The target is a translation initiation factor from Bacteroidota, or possibly one domain of it: MKKKKRITIYTDEPEYNQENEAQDLSPAEQNLFVCLDKKNRGGKVVTLVQRFVGSDEEIESLCKSLKQFCGVGGSVKDQEIIIQGDQRDKISTFLTKKKYPHKVR

The starting binder is an antibody Fv: VH: EVQLQQSGPELVKPGASVKMSCKASGYRVTLSFIHWNKQSHGKSLEWIGYINIRNGKTGYNHKFKGKATLTVDKSSSTAYMDVRTLTSEDSAVYYCGRSLPGGMDYWGQGTTLTVSS VL: DVLMTQTPLSLPVSLGDQASISCRSSQTLEYKNNNNVLEWYLQKPGQSPKLLIYKVSNRASGVPDRFSGSGSGTDFTLKISRVEAEDLGVYYCFQDFDENLTFGGGTKLEIK

Folding the sequences together gives this model.
Amino acid sequence: MKKKKRITIYTDEPEYNQENEAQDLSPAEQNLFVCLDKKNRGGKVVTLVQRFVGSDEEIESLCKSLKQFCGVGGSVKDQEIIIQGDQRDKISTFLTKKKYPHKVR
Amino acid sequence: EVQLQQSGPELVKPGASVKMSCKASGYRVTLSFIHWNKQSHGKSLEWIGYINIRNGKTGYNHKFKGKATLTVDKSSSTAYMDVRTLTSEDSAVYYCGRSLPGGMDYWGQGTTLTVSS
Amino acid sequence: DVLMTQTPLSLPVSLGDQASISCRSSQTLEYKNNNNVLEWYLQKPGQSPKLLIYKVSNRASGVPDRFSGSGSGTDFTLKISRVEAEDLGVYYCFQDFDENLTFGGGTKLEIK
């Protein structure tokens, strides 16, 4: 059957309903990767934040915070955050302050 | 209690494909990445790629792009690797390893692939 | 891509000796004094690899304190203060700094 649990076969509590699926990693459980990307940008550079695990709402919120902290534009694409320019230092400062484990390249 | 159970040995002919599995249990598997590594007999480890179990996002070693395809079945907590267009150079033991902060701290037992004409 | 070069390829020791294994990367594994993402793994004969050290110097759970890692930039070292029989096997360094993650070629720790 299913594992011993309430996460189940009834009509009103599927095993992975929105409440169970809505719990994302805490910042401390992430392992983010911050790097430059110049590819196909006409000599301009962006900073990527990769390997985020979470909902679309959560990654958009992080992106908004990073844009505000860095004072530049940015967006989310394919579960990656794109911040205009080389913002590796500022992003690393922000992620450290918010207790996101990360590496920078 | 964390376990990564890999599928059994495979003996296949050149030119075929193989799909092997890595079932994760004993922890909240949607919080992890599964890495795949290759080890030819008597050789060093080579990293193939990783997959995020939660959303299926992948990253690949350039050498294995187009050769290996990583997928996940979230409902069964199982990661898969499909290796295509097999040659004798693909004969190896393939390991899965889970990654949380702190490296690949748990590894599967390995799947032996033998490509033989 | 980051090339990881381990030396020596083979390290014969007597039980109780200190052992030292070097790993050198073709480019720095740090950004402004941060983020040396260098790991060490041990693969005992017939077994899967096991994580020993992450982030250069942090021992994984259950790893004895006779194992220590150090280094920065491009030069990293794993030391074993007193080799025991269960330490024999192949040691690999691994970098997770670059997009294309890479292992070193391995160092076989074996009895003289």

Numbering is sequential along each chain. Binder residues are labelled heavy or light, and unlabelled residues belong to the target. At the outset, the heavy chain covers loop residues Q23, L25, V53 and G54, while the light chain meets D89 and sets two aspartates against the basic R51, K103 and R105. All structures and binding outcomes here are computed predictions rather than measurements. Each trial modifies the best design so far, called the parent.

If the first trial's K to Y at heavy position 57, N to D at light position 35 and D to E at light position 96 are introduced, the target is predicted to find the binder a looser partner. In the parent, heavy K57 rests against E80, light N35 grazes H102, and light D96 forms salt bridges with R51 and K103. The variant cannot be placed reliably, so the cause is unresolved.

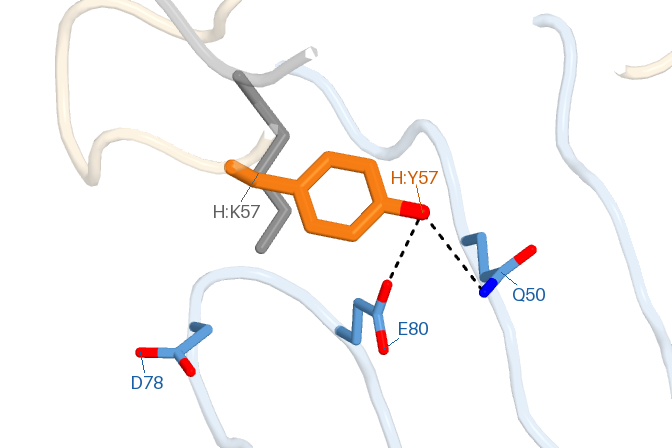
K to Y at heavy position 57 beside Q50, D78 and E80, with the old side chain gray, the new orange and target residues blue. Throughout, dashed lines are the polar contacts of just the one model drawn; the description keeps to bonds found in a majority of the models.

With F to Y at heavy position 33, the modelled hold on the target loosens. The phenylalanine lies against R51 and V53. An added hydroxyl may be costly to bury there, though no dependable structure emerges to show this.

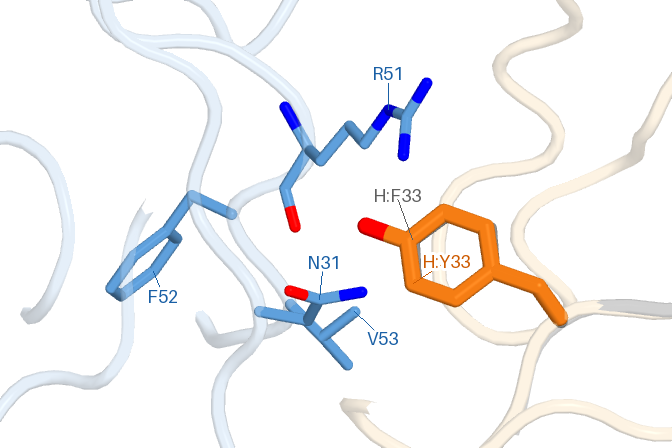
F to Y at heavy position 33, laid onto the parent's pose, with N31, R51, F52 and V53.

One would expect a variant with R to Q at heavy position 28, F to Q at heavy position 33 and D to E at light position 98 to bind more weakly than the parent. The original residues supply, respectively, a hydrogen bond to the Q23 backbone, aromatic packing against R51 and V53, and a salt bridge with R105. Where their replacements sit is uncertain.

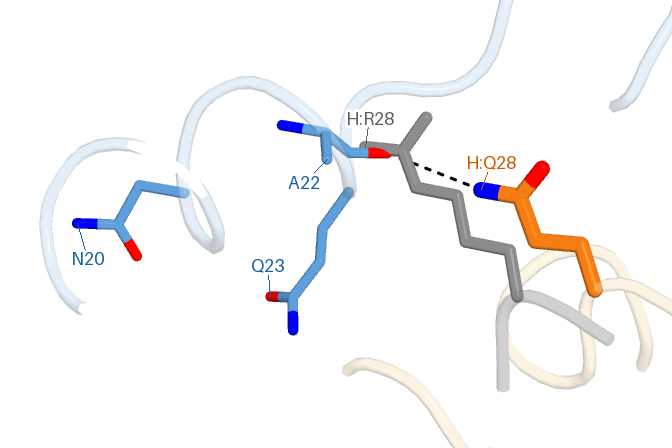
R to Q at heavy position 28, with N20, A22 and Q23.

As for T to L at heavy position 30, N to L at heavy position 52 and Y to L at light position 31, the binder ends up with better predicted binding, and this variant becomes the parent. In a shifted pose, heavy L52 in CDR-H2 meets V53, a good hydrophobic match, where asparagine only brushed F52. Light L31 gives up the tyrosine's hydrogen bond to D89 and lies along K103, V104 and R105. Heavy L30 makes no lasting contact, while heavy R28 exchanges its Q23 hydrogen bond for a salt bridge with E29.

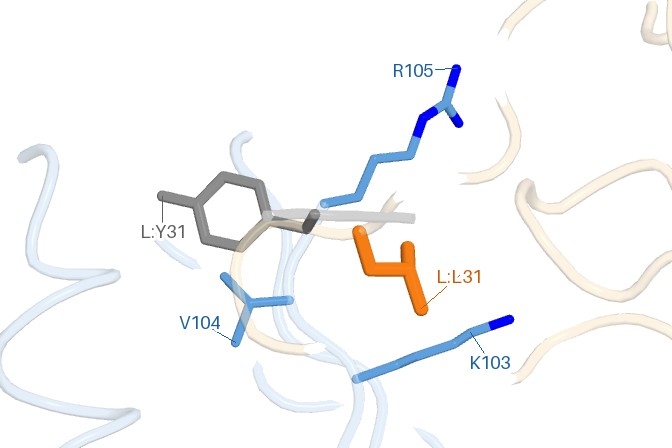
Y to L at light position 31, the old binder laid onto the new pose, with K103, V104 and R105.

When F to Y at heavy position 33 is repeated in this parent, predicted binding goes down. The ring still meets R51 and V53 and adds a hydrogen bond to the R51 backbone, but light D98 loses its packing against R105. The new bond may not repay the cost of stripping water from the hydroxyl.

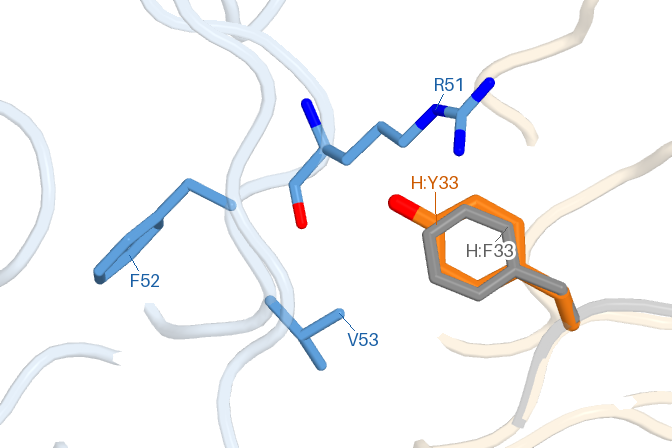
F to Y at heavy position 33, with R51, F52 and V53.

If L to F at position 31, R to Q at position 54 and G to P at position 103 are built into the heavy chain, the target is expected to find a much tighter partner. Heavy F31 in CDR-H1 extends the leucine's contacts with Q23 and L25 to D24 and V53, as a broad ring can. Heavy Q54 keeps the hydrogen bond to the G54 backbone without arginine's salt bridge to D24. Heavy P103 has no stable contact but might stiffen CDR-H3. All three are carried forward, their separate contributions unknown.

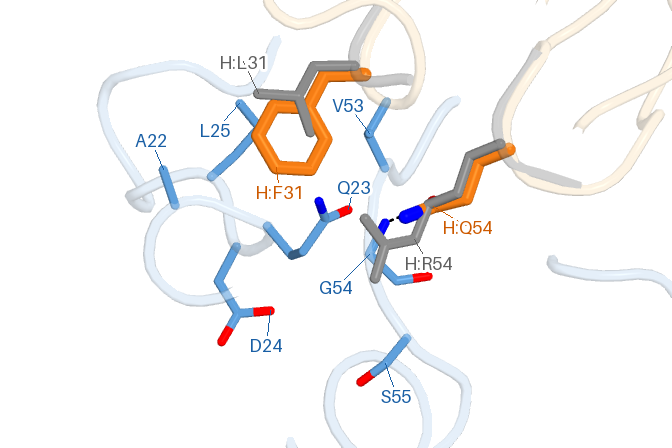
L to F at heavy position 31 and R to Q at heavy position 54, with Q23, D24, L25, V53 and G54.

With L to Y at heavy position 30, F to D at heavy position 31 and D to I at light position 98, the predicted hold loosens sharply. No trustworthy pose results. Plausibly, aspartate suits neither the hydrophobic L25 and V53 nor the acidic D24, while isoleucine removes a complementary charge beside R105.

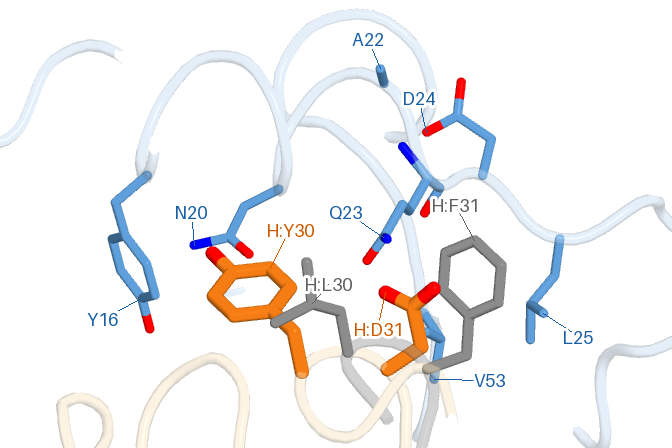
F to D at heavy position 31 and L to Y at heavy position 30, with Q23, D24, L25 and V53.

One would expect R to S at heavy position 28, L to W at light position 31 and D to Y at light position 96 to weaken binding greatly. Neutral side chains forfeit the salt bridges from heavy R28 to E29 and from light D96 to R51 and K103. The binder shifts, and although the bulky light W31 touches N31 through F33 and P101 through K103, heavy F31 leaves D24 and L25.

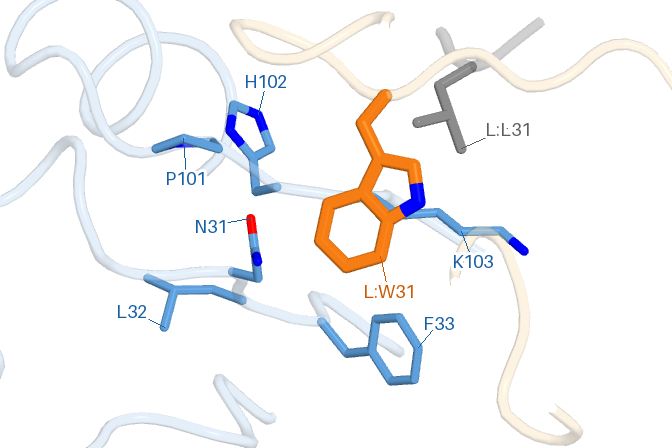
L to W at light position 31, the old binder laid onto the new pose, with N31, F33, H102 and K103.

As for the heavy-chain reversions L to T at position 30, F to L at position 31 and Q to R at position 54, modelled binding ends up worse. Heavy T30, like the leucine, has no steady partner, and heavy L31 retains only L25. Heavy R54 regains D24 and heavy K57 pairs with D78, but heavy R28 loses E29. The added salt bridges apparently do not offset the losses.

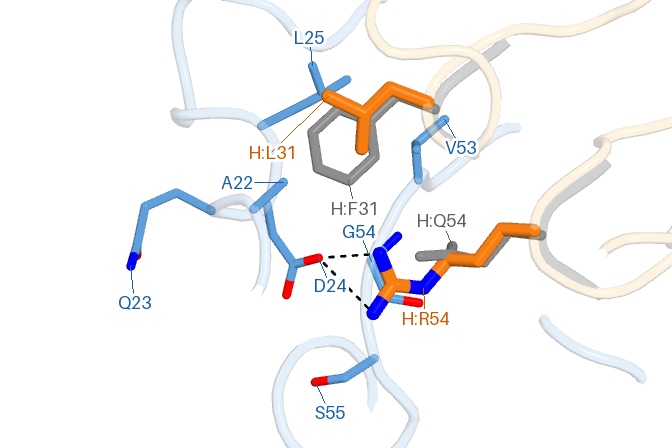
F to L at heavy position 31 and Q to R at heavy position 54, with D24, L25, V53 and G54.

After L to I at position 52, N to E at position 55 and G to K at position 102, all in the heavy chain, computed binding drops steeply. The pose moves, and the beta-branched heavy I52 only skims F52 and V53. Heavy E55 stays against Q79 and adds a hydrogen bond to the G54 backbone, while heavy K102 finds no stable partner. Packing is also lost between heavy P101 and L25, and between light D98 and R105.

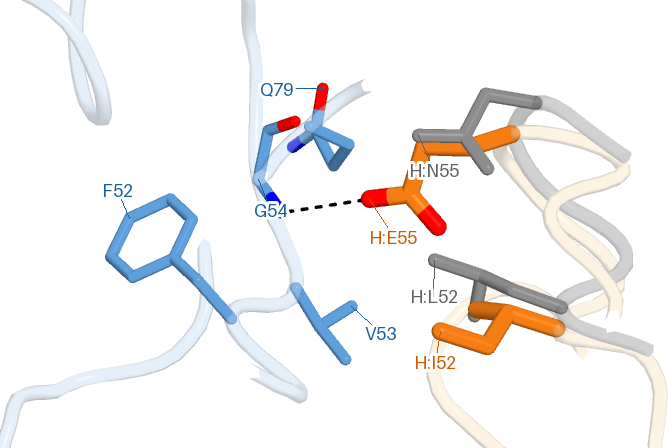
N to E at heavy position 55 and L to I at heavy position 52, with F52, V53, G54 and Q79.

If L to W at heavy position 30, Q to K at heavy position 54 and L to F at light position 31 are introduced, the binder is predicted to be a looser partner. Heavy W30 adds no persistent contact, and heavy K54 lacks the hydrogen bond to G54. Light F31 meets R88 and V104, leaving K103 and R105, while light K32 trades its backbone bond with V104 for a salt bridge to D89. The lost backbone bonds may matter more than that charge pair.

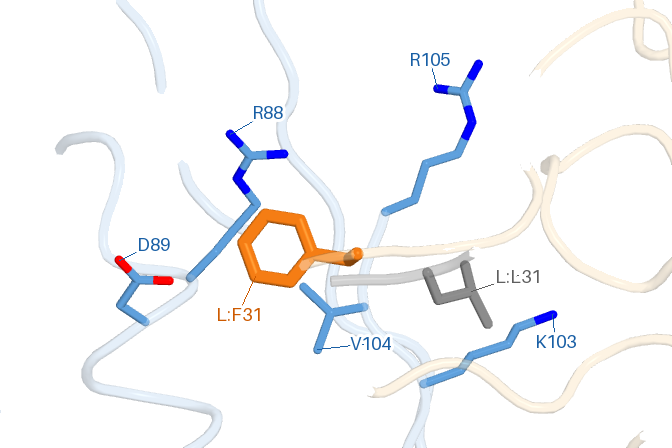
L to F at light position 31, with R88, D89, K103, V104 and R105.

With Q to Y at heavy position 54, K to Y at light position 32 and N to S at light position 33, the modelled hold slackens greatly. Each substitution removes hydrogen bonding to the target backbone: at G54, at V104, and at both H102 and V104, respectively. Light E99 also loses its salt bridge with R105. Relieving the repulsion between light K32 and R88 seems insufficient compensation.

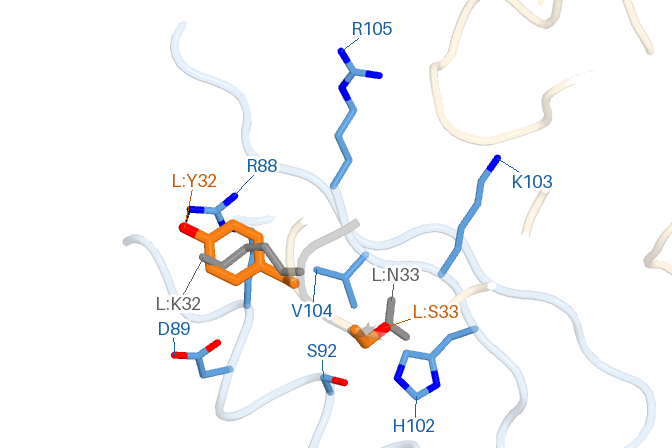
K to Y at light position 32 and N to S at light position 33, with R88, S92, H102 and V104.

One would expect L to N at heavy position 52 to weaken binding. The polar asparagine scarcely reaches F52 and V53, and the contacts of heavy P101 with L25 and light E99 with R105 lapse. This reversion isolates one substitution from the fourth trial and suggests that leucine's packing against V53 helps seat the wider interface.

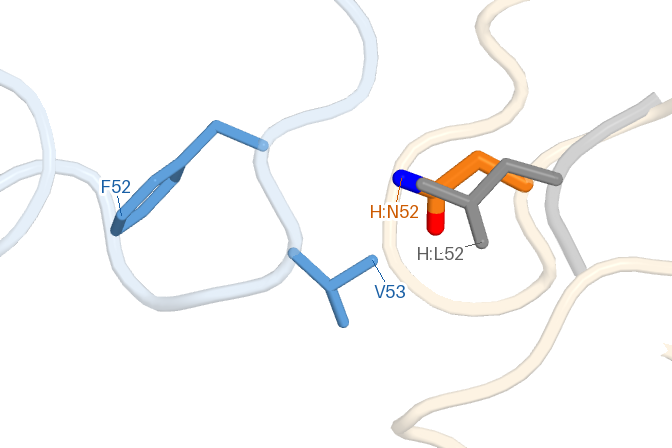
L to N at heavy position 52, with F52 and V53.

As for D to K at light position 96, predicted binding ends up far worse. This CDR-L3 aspartate bridges R51 and K103, so lysine would put a positive charge between two others. Repulsion is the likely explanation, although the variant has no reliable pose to confirm it.

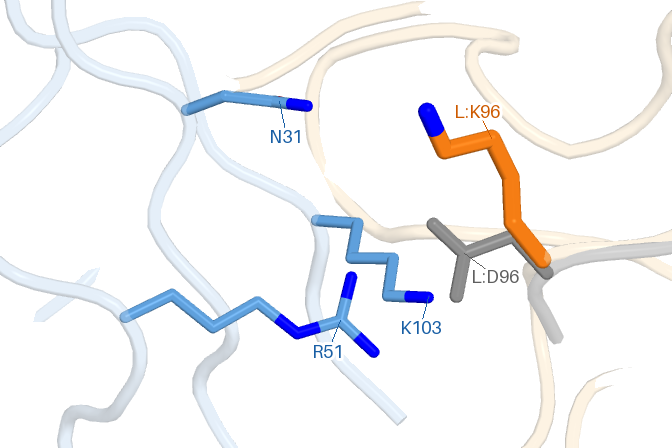
D to K at light position 96, laid onto the parent's pose, with N31, R51 and K103.

On substituting E to Y at light position 99, computed binding goes up, and the variant becomes the parent. Tyrosine surrenders a salt bridge with R105 but lies against that residue and the strand residues F33 and C35, a nonpolar surface that probably favors a ring. Light N33 gains hydrogen bonds to T96 and H102, and heavy Y50 meets R51, although light L31 withdraws from K103 and R105.

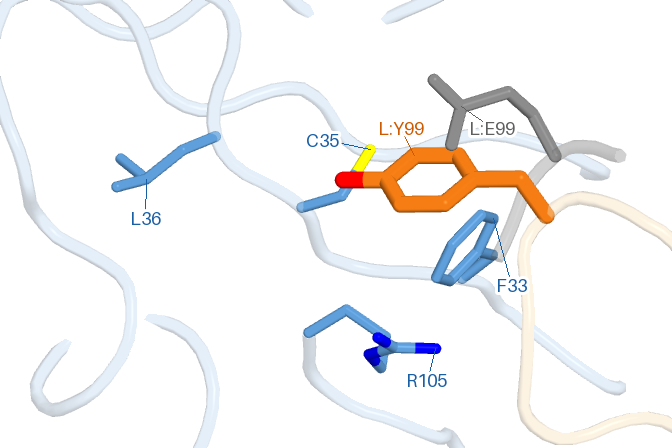
E to Y at light position 99, with F33, C35, L36 and R105.

If D to E at light position 98 is introduced, the target is expected to find a far looser partner. The aspartate forms a salt bridge with R105 and bonds to K103 through its backbone, whereas glutamate hardly touches R105. The pose shifts, and light N33 loses hydrogen bonds to T96 and H102. Since charge is conserved, the extra methylene appears to spoil the geometry.

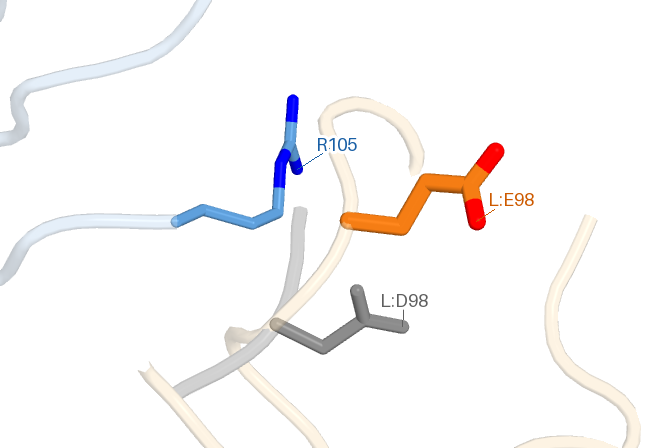
D to E at light position 98, with R105.

With N to R at position 34, F to I at position 97 and Y to R at position 99, all in the light chain, the predicted hold loosens markedly. In an altered pose, light R34 loses the asparagine's contact with P101, light I97 replaces packing against R105 with a backbone hydrogen bond, and light R99 merely grazes the patch around F33 and C35. Two added positive charges may also sit poorly near this basic surface.

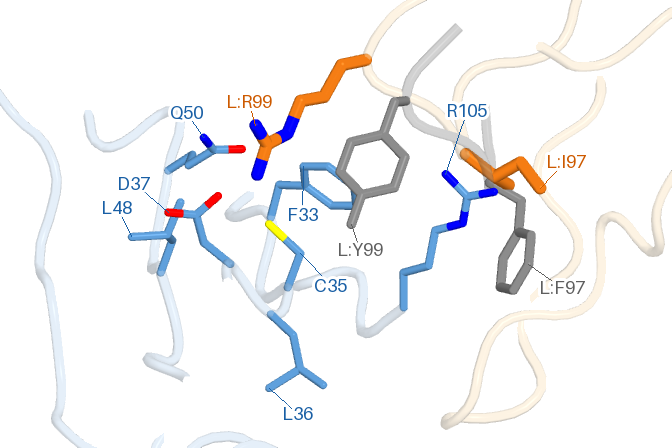
Y to R at light position 99 and F to I at light position 97, with F33, C35 and R105.

The best design is the product of the fifteenth trial, predicted to bind far better than the starting antibody through a confidently modelled interface. It carries heavy L30, F31, L52, Q54 and P103, with light L31 and Y99: VH: EVQLQQSGPELVKPGASVKMSCKASGYRVLFSFIHWNKQSHGKSLEWIGYILIQNGKTGYNHKFKGKATLTVDKSSSTAYMDVRTLTSEDSAVYYCGRSLPGPMDYWGQGTTLTVSS VL: DVLMTQTPLSLPVSLGDQASISCRSSQTLELKNNNNVLEWYLQKPGQSPKLLIYKVSNRASGVPDRFSGSGSGTDFTLKISRVEAEDLGVYYCFQDFDYNLTFGGGTKLEIK

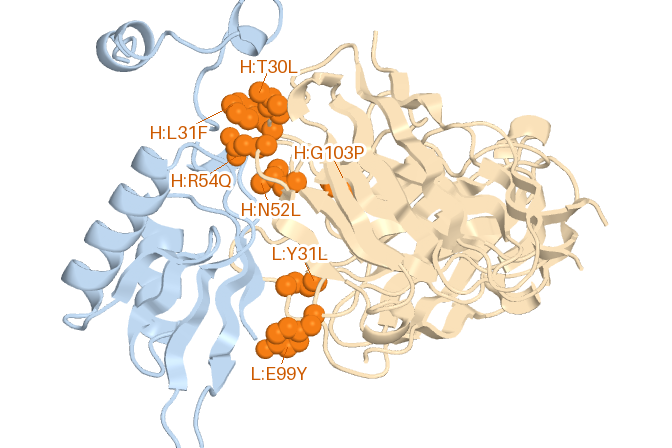
The final complex, with the target pale blue, the binder pale orange and side chains that differ from the start as orange spheres.

The predictions favor a heavy chain that covers L25, R51 and V53 with nonpolar side chains: phenylalanine at heavy positions 31 and 33, leucine at 52 and proline at 101. Around these, heavy R28 pairs with E29 and heavy Q54 bonds to the G54 backbone. In the light chain they favor aspartates at positions 96 and 98 against R51, K103 and R105, aromatic rings at 97 and 99, and asparagine at 33 for hydrogen bonds to T96 and H102. Single substitutions support heavy F33 and L52 and light D96, D98 and Y99; the rest is inferred from contacts and combined changes. They disfavor a hydroxyl on heavy F33, a polar replacement for heavy L52, a positive charge at light position 96, a longer acid at light position 98, and combinations that strip hydrogen bonds from the backbone of G54 and V104.